Scientist: The target is a DUF6265 domain-containing protein from Bacteroidota: MKYIWIIFILIAGNSVSTYAQDTVKKGSFKDISFIEGNWKASMPEGRIIEAVWLAPAEDSMLGMMRMMNGKKTDLYEILAYELTEKGLVSLVKHFKPGLLGQEEINNPNQYLFVEAGKNYAIFQNISGDLRILYEKRSMGKFAIARGNQENGKWIFKDLFVFNKE

The starting nanobody is: QVQLQESGGGLVQAGGSLRLSCAASGSTFSILTMGWYRQAPGKEREFVAGILGERFTNYADSVKGRFTISRDNDTVYLQMNSLKPEDTAVYYCAADKFIDMDDFSGDAYWGQGTQVTVSS

Modelled complex:
Amino acid sequence: MKYIWIIFILIAGNSVSTYAQDTVKKGSFKDISFIEGNWKASMPEGRIIEAVWLAPAEDSMLGMMRMMNGKKTDLYEILAYELTEKGLVSLVKHFKPGLLGQEEINNPNQYLFVEAGKNYAIFQNISGDLRILYEKRSMGKFAIARGNQENGKWIFKDLFVFNKE
Amino acid sequence: QVQLQESGGGLVQAGGSLRLSCAASGSTFSILTMGWYRQAPGKEREFVAGILGERFTNYADSVKGRFTISRDNDTVYLQMNSLKPEDTAVYYCAADKFIDMDDFSGDAYWGQGTQVTVSS
């Protein structure tokens, strides 16, 4: 007879051999490891985006962007990627010069992990109508793309194409 | 809640100029992009120009070189030069919380529109 067995089964629950529940949909920093480093996107008419993503710590990854026209800064972007009970999330705030915040103080833009493959990761906003794709294009090149639903399919268009510096 | 108020529309002869303006008011903290769309009679609404921040601009090919978008905080302007009869449309101001300045989201804010009429 297994009294010891009954106590652990009883309280922990019989169907609770679920260590792997939702792990496929939770994401990890490895799913976006290809964005780490210093990057530049050059766009027509003197538009430049400089970006950096630091190597992840145990529970967070940080990135930032500086968006310029010529030599003058128009916007800063700060990105945090955090492991939560809901999985990996992307948190984004924007600042005008002077670090003048553009979102309400406690309300960053929030994107939840959806899926990843060998060379990509997809996040989705809370309302579910917008996706963000990170896609490795080649050695030292990746893109951030915006996804909208069209006729029941997600269609992605590049926002930024980064080359490693 | 954001409110957008356009002004500056009207009647002008071909080759002339107009300057549109649009002021945003209300909870404008989260506005990242502003822009202009237009809708001619019998046509779909189309992108004209967008601006992220104060200098990060884009234009539809049909207006490039003739129109200039600019922004001062929560007020966006459209300087329209060398106007043609095909520029005749209702022009709508838009503001968005997303960084995509040439494809505004479903949650974007829209003005009521201002008529621009270009006579031959």

Colleague: All the structures and binding effects we discuss are computed predictions, not laboratory measurements.

Scientist: Numbering each chain sequentially, what does Ser30Gly do in the binder's CDR1?

Colleague: Ser30 shares a backbone hydrogen bond with target Gln102. The replacement is predicted to be beneficial, so this variant becomes the working design. The bond persists, binder Phe56 reaches target Met67, and binder Glu54 and Asp103 gain salt bridges to target Lys96 and Lys157, respectively. Glycine's flexibility may help the loops settle.

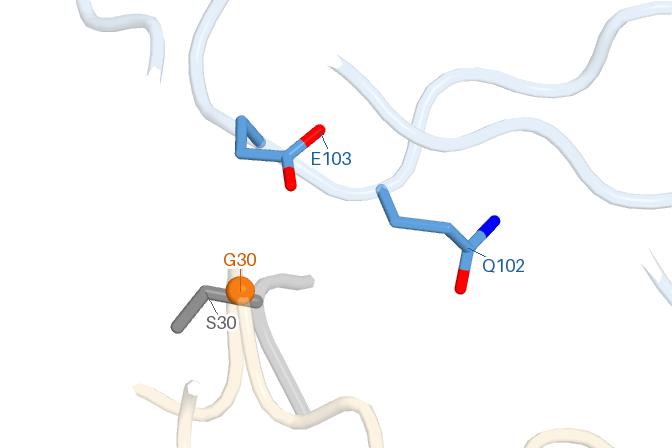
Ser30Gly, with the old side chain gray, the new residue orange, and target Gln102 and Glu103 blue. The close-ups each come from a single predicted structure, whose polar contacts are dashed; some don't hold up in repeat predictions, and the text doesn't count them.

Scientist: What about Phe56Arg in CDR2?

Colleague: Phe56 rests against target Arg47, Ile49, Met67 and Met68. Predicted affinity falls sharply, and no reliable binding arrangement emerges. Arginine probably suits this largely hydrophobic patch poorly, especially beside another positive charge.

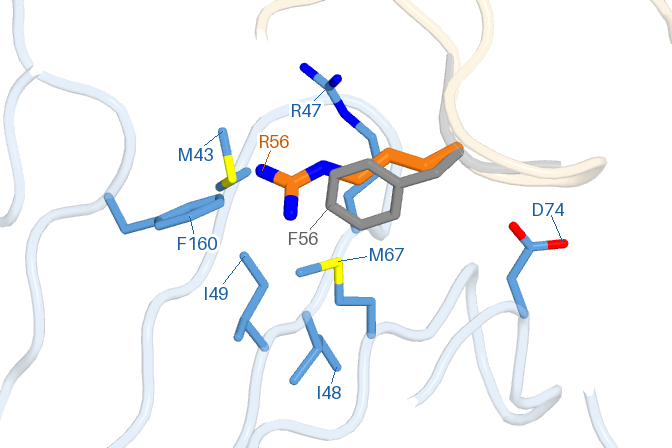
Phe56Arg overlaid on the earlier pose, with target residues including Arg47, Ile49 and Met67.

Scientist: And Leu32Ile in CDR1?

Colleague: Leu32 lies against target His94 and Gln102. The variant is a poorer predicted binder. Both contacts survive and binder Phe98 gains target Tyr111, but binder Lys64 loses its salt bridge to target Glu45. The contacts give no clear explanation, though isoleucine's branching near the backbone may fit less well.

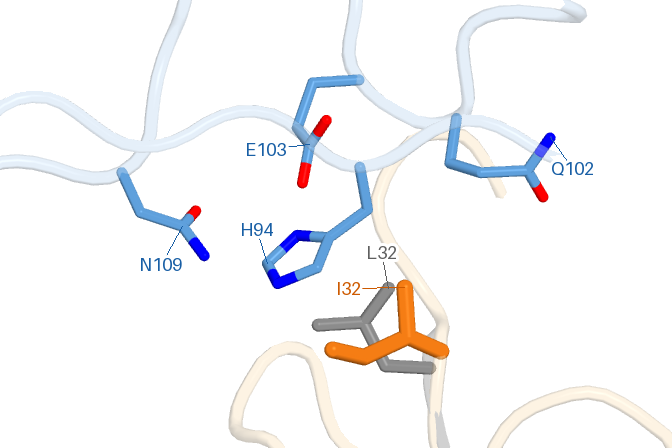
Leu32Ile with target His94, Gln102, Glu103 and Asn109.

Scientist: How does Tyr59Phe fare in CDR2?

Colleague: Tyr59 only grazes target Glu45. Removing its hydroxyl is predicted to be neutral, and the working design keeps tyrosine. Phenylalanine makes no lasting target contact, binder Arg55 gains packing against target Asn69, and the Lys64 bridge disappears again. Neither that bridge nor the hydroxyl seems essential.

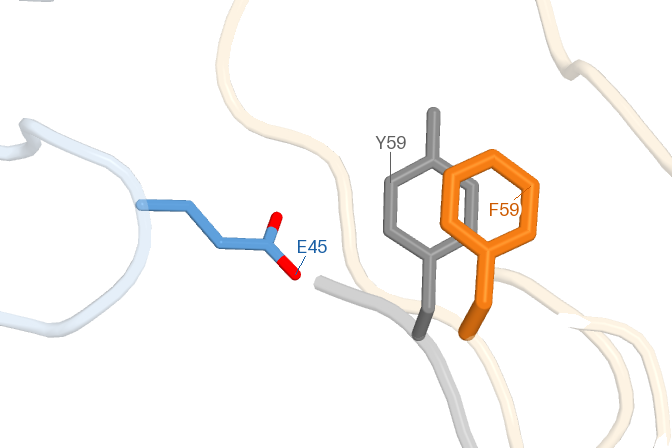
Tyr59Phe with target Glu45.

Scientist: What happens with Arg55Phe in the same loop?

Colleague: Arg55 lies against target Asp74 in a salt bridge, hydrogen-bonds to the backbone of target Thr73, and makes backbone hydrogen bonds with target Asn69 and Asp74. Predicted affinity rises, and Phe55 is carried forward. The bonds to Asn69 and Asp74 remain, the ring lies against target Lys72 and Asp74, and binder Phe56 adds a backbone bond to Asp74. This fit apparently outweighs the lost charge pair.

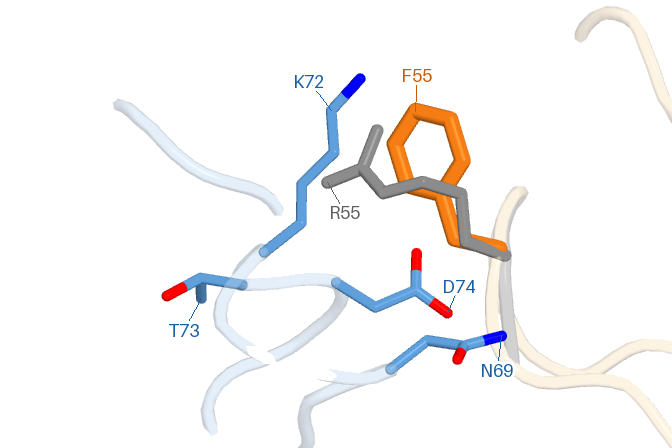
Arg55Phe with target Asn69, Lys72, Thr73 and Asp74.

Scientist: And Asn58Gln in CDR2 together with Phe98Met in CDR3?

Colleague: Asn58 touches target Arg47, while Phe98 sits among target Leu130, Ile132, Arg146 and Leu159. The pair is predicted to be strongly deleterious, leaving the binder's placement uncertain. Losing a broad ring from a mostly hydrophobic patch could be responsible, but the two replacements' effects cannot be separated.

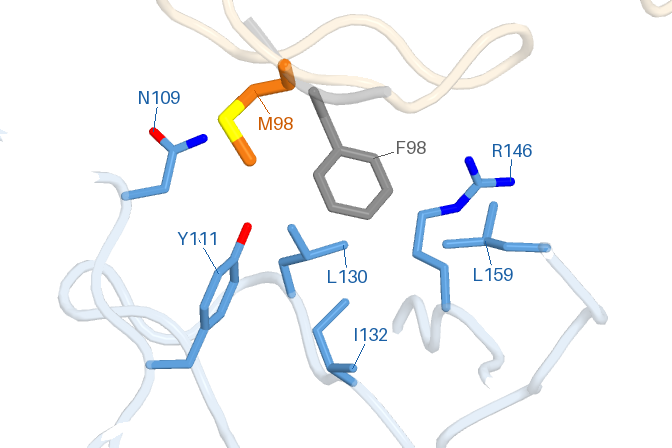
Phe98Met with target residues including Leu130, Ile132, Arg146 and Leu159.

Scientist: Back in CDR1, what does Gly30Glu do?

Colleague: Gly30 has the backbone bond to target Gln102. This variant is inferior by the score. Glutamate merely brushes Gln102, the binder's Lys64 bridge is lost, and framework Arg71 approaches target Lys96, a like charge. A side chain here may shift the loop unfavorably.

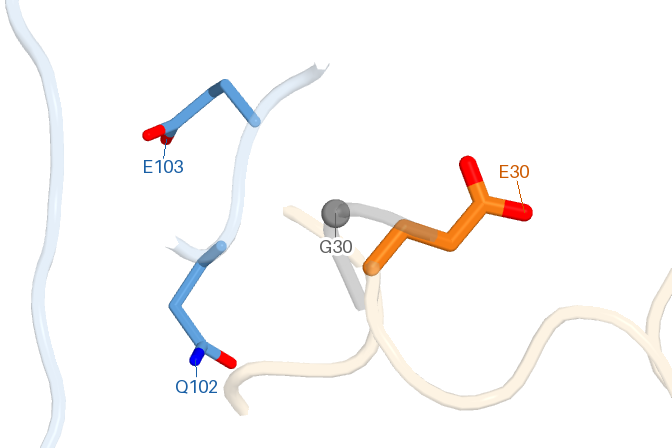
Gly30Glu with target Gln102 and Glu103.

Scientist: And restoring the original residue with Gly30Ser?

Colleague: Starting from the same glycine bonded to target Gln102, predicted affinity falls, so Gly30 stays. Serine hardly reaches Gln102, binder Arg71 again nears target Lys96, and binder Phe104 loses a backbone bond to target Arg146. Since even a small, uncharged side chain is disfavored, backbone freedom probably matters.

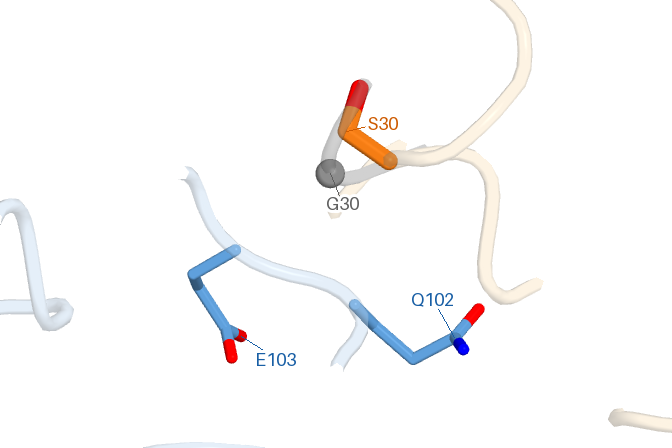
Gly30Ser with target Gln102 and Glu103.

Scientist: What comes of Leu32Ala?

Colleague: It shortens the side chain that meets target His94 and Gln102. The variant is a far poorer predicted binder, with no dependable docking. Together with the isoleucine result, this suggests that leucine's size and shape both count.

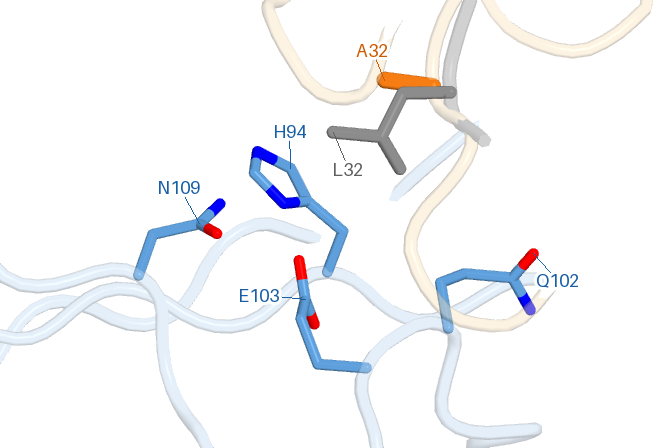
Leu32Ala with target His94, Gln102, Glu103 and Asn109.

Scientist: How about Leu52Gln in CDR2?

Colleague: Leu52 nestles against target Leu75. Predicted affinity falls steeply, and the complex cannot be modelled with confidence. A polar amide likely pays to shed water here without finding hydrogen-bond partners in return.

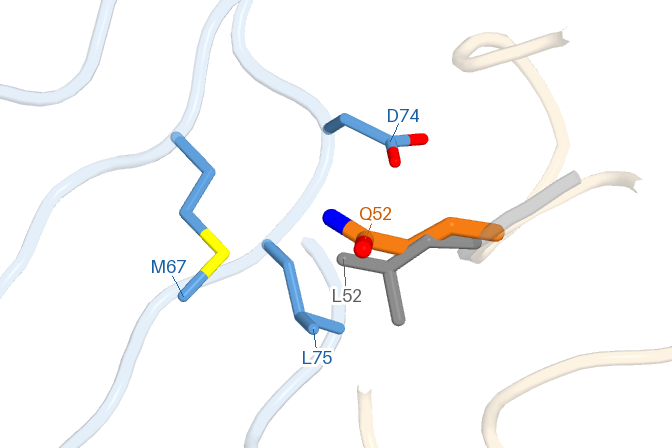
Leu52Gln with target Met67, Asp74 and Leu75.

Scientist: What about Gly53Asn in CDR2 combined with Met101Thr in CDR3?

Colleague: Gly53 scarcely contacts target Asp74, and Met101 leans on target Arg47. The variant is superior by the score, and both replacements enter the working design. Asn53 hydrogen-bonds to the backbone and side chain of Asp74 and fits against it and target Lys96, while Thr101 only skims Arg47.

Binder Leu52 and Lys64 gain packing against target Met67 and Glu45, respectively, although binder Gly30 loses its backbone bond and Arg71 nears target Lys96. Asparagine's new bonds are a plausible cause, but neither replacement can be credited alone.

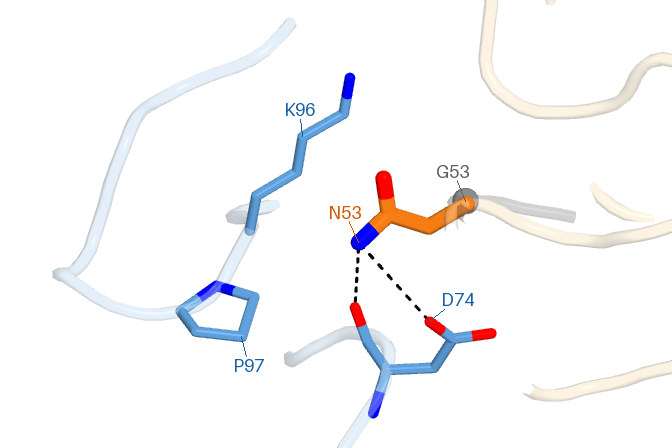
Gly53Asn with target Asp74, Lys96 and Pro97.

Scientist: What does Tyr59Thr do?

Colleague: Tyr59 still makes only glancing contact with target Glu45. The replacement is predicted to be highly deleterious, with no trustworthy bound arrangement. So slight a contact cannot explain that; the ring may support the nanobody's own structure.

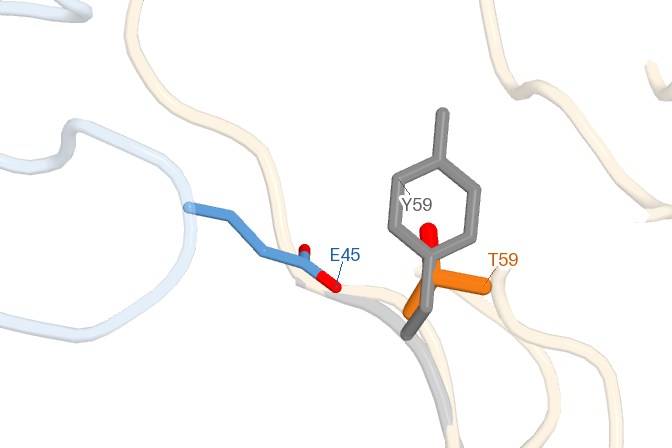
Tyr59Thr overlaid on the earlier pose, with target Glu45.

Scientist: And Leu52Gln on the current working design?

Colleague: Leu52 now touches both Met67 and Leu75 of the target. The variant is again a much poorer predicted binder and cannot be placed reliably. The preference for a hydrophobic residue seems to hold with Asn53 next door.

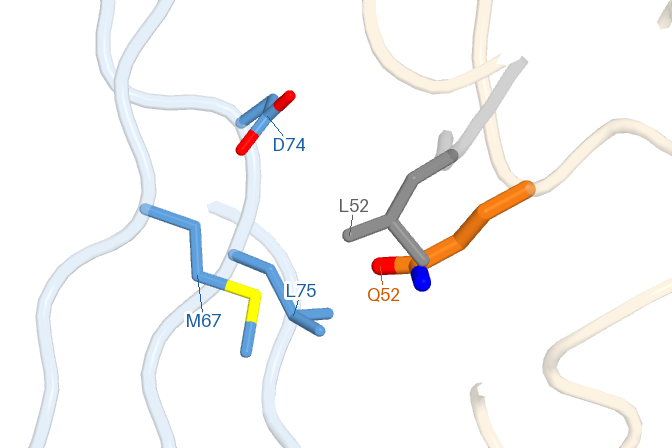
Leu52Gln with target Met67, Asp74 and Leu75.

Scientist: How does Tyr59Arg fare?

Colleague: It puts a positive charge where tyrosine brushes the negative target Glu45. The variant is far inferior by the score, and its binding position is unresolved. With phenylalanine tolerated but neither threonine nor arginine, the aromatic ring is probably what matters.

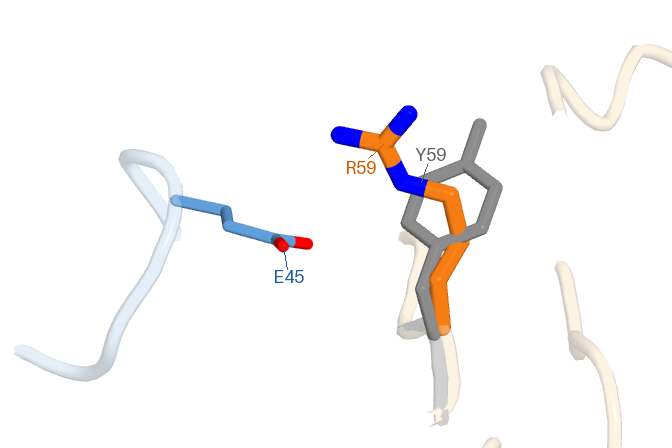
Tyr59Arg overlaid on the earlier pose, with target Glu45.

Scientist: What happens with Phe29Gly in CDR1?

Colleague: Phe29 lies along the target loop at Gln102, Glu103 and Glu104. The variant is a better predicted binder and becomes the working design. Gly29 only grazes Gln102 and Glu104, but Gly30 regains its backbone bond, and target Arg47 gains a hydrogen bond with binder Thr101 and a salt bridge with binder Asp102.

Meanwhile, binder Phe56 leaves target Met43, and binder Asp100 and Asp102 lose bridges to target Lys157. Removing a bulky ring from this polar surface may let the binder seat better overall.

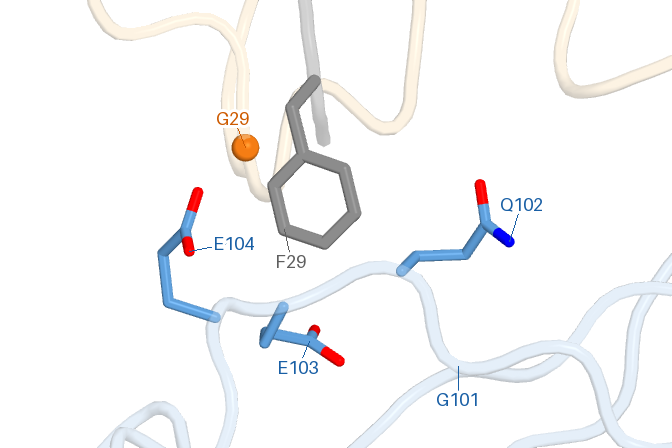
Phe29Gly with target Gly101, Gln102, Glu103 and Glu104.

Scientist: And Asn53Asp in CDR2?

Colleague: Asn53 hydrogen-bonds to target Asp74 and rests against it and target Lys96. Predicted affinity falls greatly, with no convincing complex. Aspartate has a similar shape but lacks the amide's hydrogen-bond donor, and its charge likely repels Asp74.

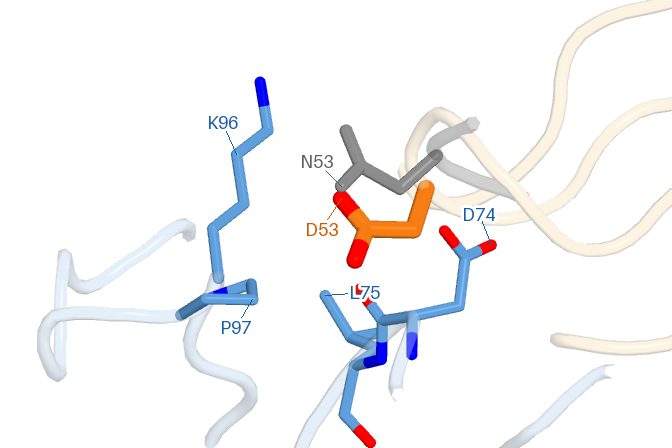
Asn53Asp overlaid on the earlier pose, with target Asp74, Leu75, Lys96 and Pro97.

Scientist: What about Asp96Trp in CDR3?

Colleague: Binder Asp96 forms a salt bridge with target Arg146. The replacement is predicted to be severely deleterious, and no binding mode is well supported. Tryptophan removes the charge pair, and its bulk may also distort the loop.

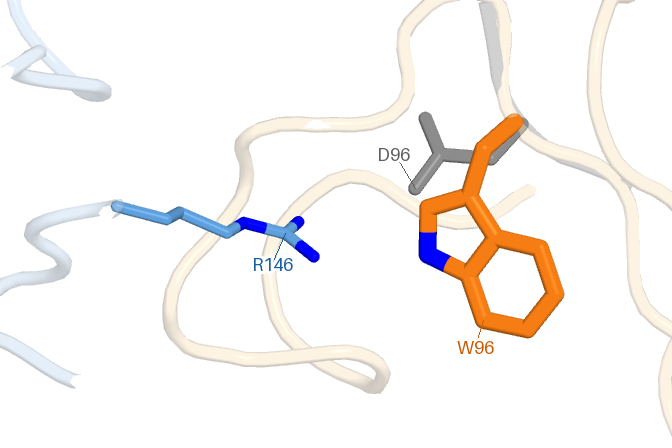
Asp96Trp overlaid on the earlier pose, with target Arg146.

Scientist: Which design comes out best overall?

Colleague: The one carrying Phe29Gly, Ser30Gly, Gly53Asn, Arg55Phe and Met101Thr. It is a far better predicted binder than the start, with a confidently modelled interface: QVQLQESGGGLVQAGGSLRLSCAASGSTGGILTMGWYRQAPGKEREFVAGILNEFFTNYADSVKGRFTISRDNDTVYLQMNSLKPEDTAVYYCAADKFIDTDDFSGDAYWGQGTQVTVSS

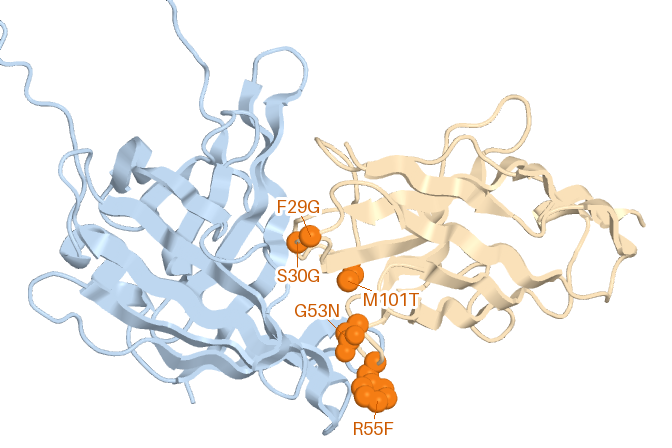
The final complex, with the target pale blue, the binder pale orange, and side chains that differ from the start as orange spheres.

Scientist: So what does this target want from a binder?

Colleague: In CDR2, the predictions favor hydrophobic Leu52 against target Met67 and Leu75, and aromatic Phe56 on the patch around target Ile49 and Met67. Between them, they favor a neutral amide at 53 and a ring at 55, with backbone hydrogen bonds converging on target Asp74. In CDR1, they prefer glycines at 29 and 30 beside target Gln102, and leucine at 32 against target His94.

In the modelled CDR3, Phe98 and Ile99 supply hydrophobic contacts, while acidic Asp96, Asp100, Asp102 and Asp103 pair with the target's basic Arg146, Arg47 and Lys157. Of those binder residues, only Asp96 is probed alone, so the others' importance is less certain.

The predictions argue against a polar residue at 52, a negative charge at 53, a positive charge at 56, a smaller or differently branched side chain at 32, and a bulky, uncharged one at 96. They also favor keeping an aromatic ring at 59, even though it hardly meets the target.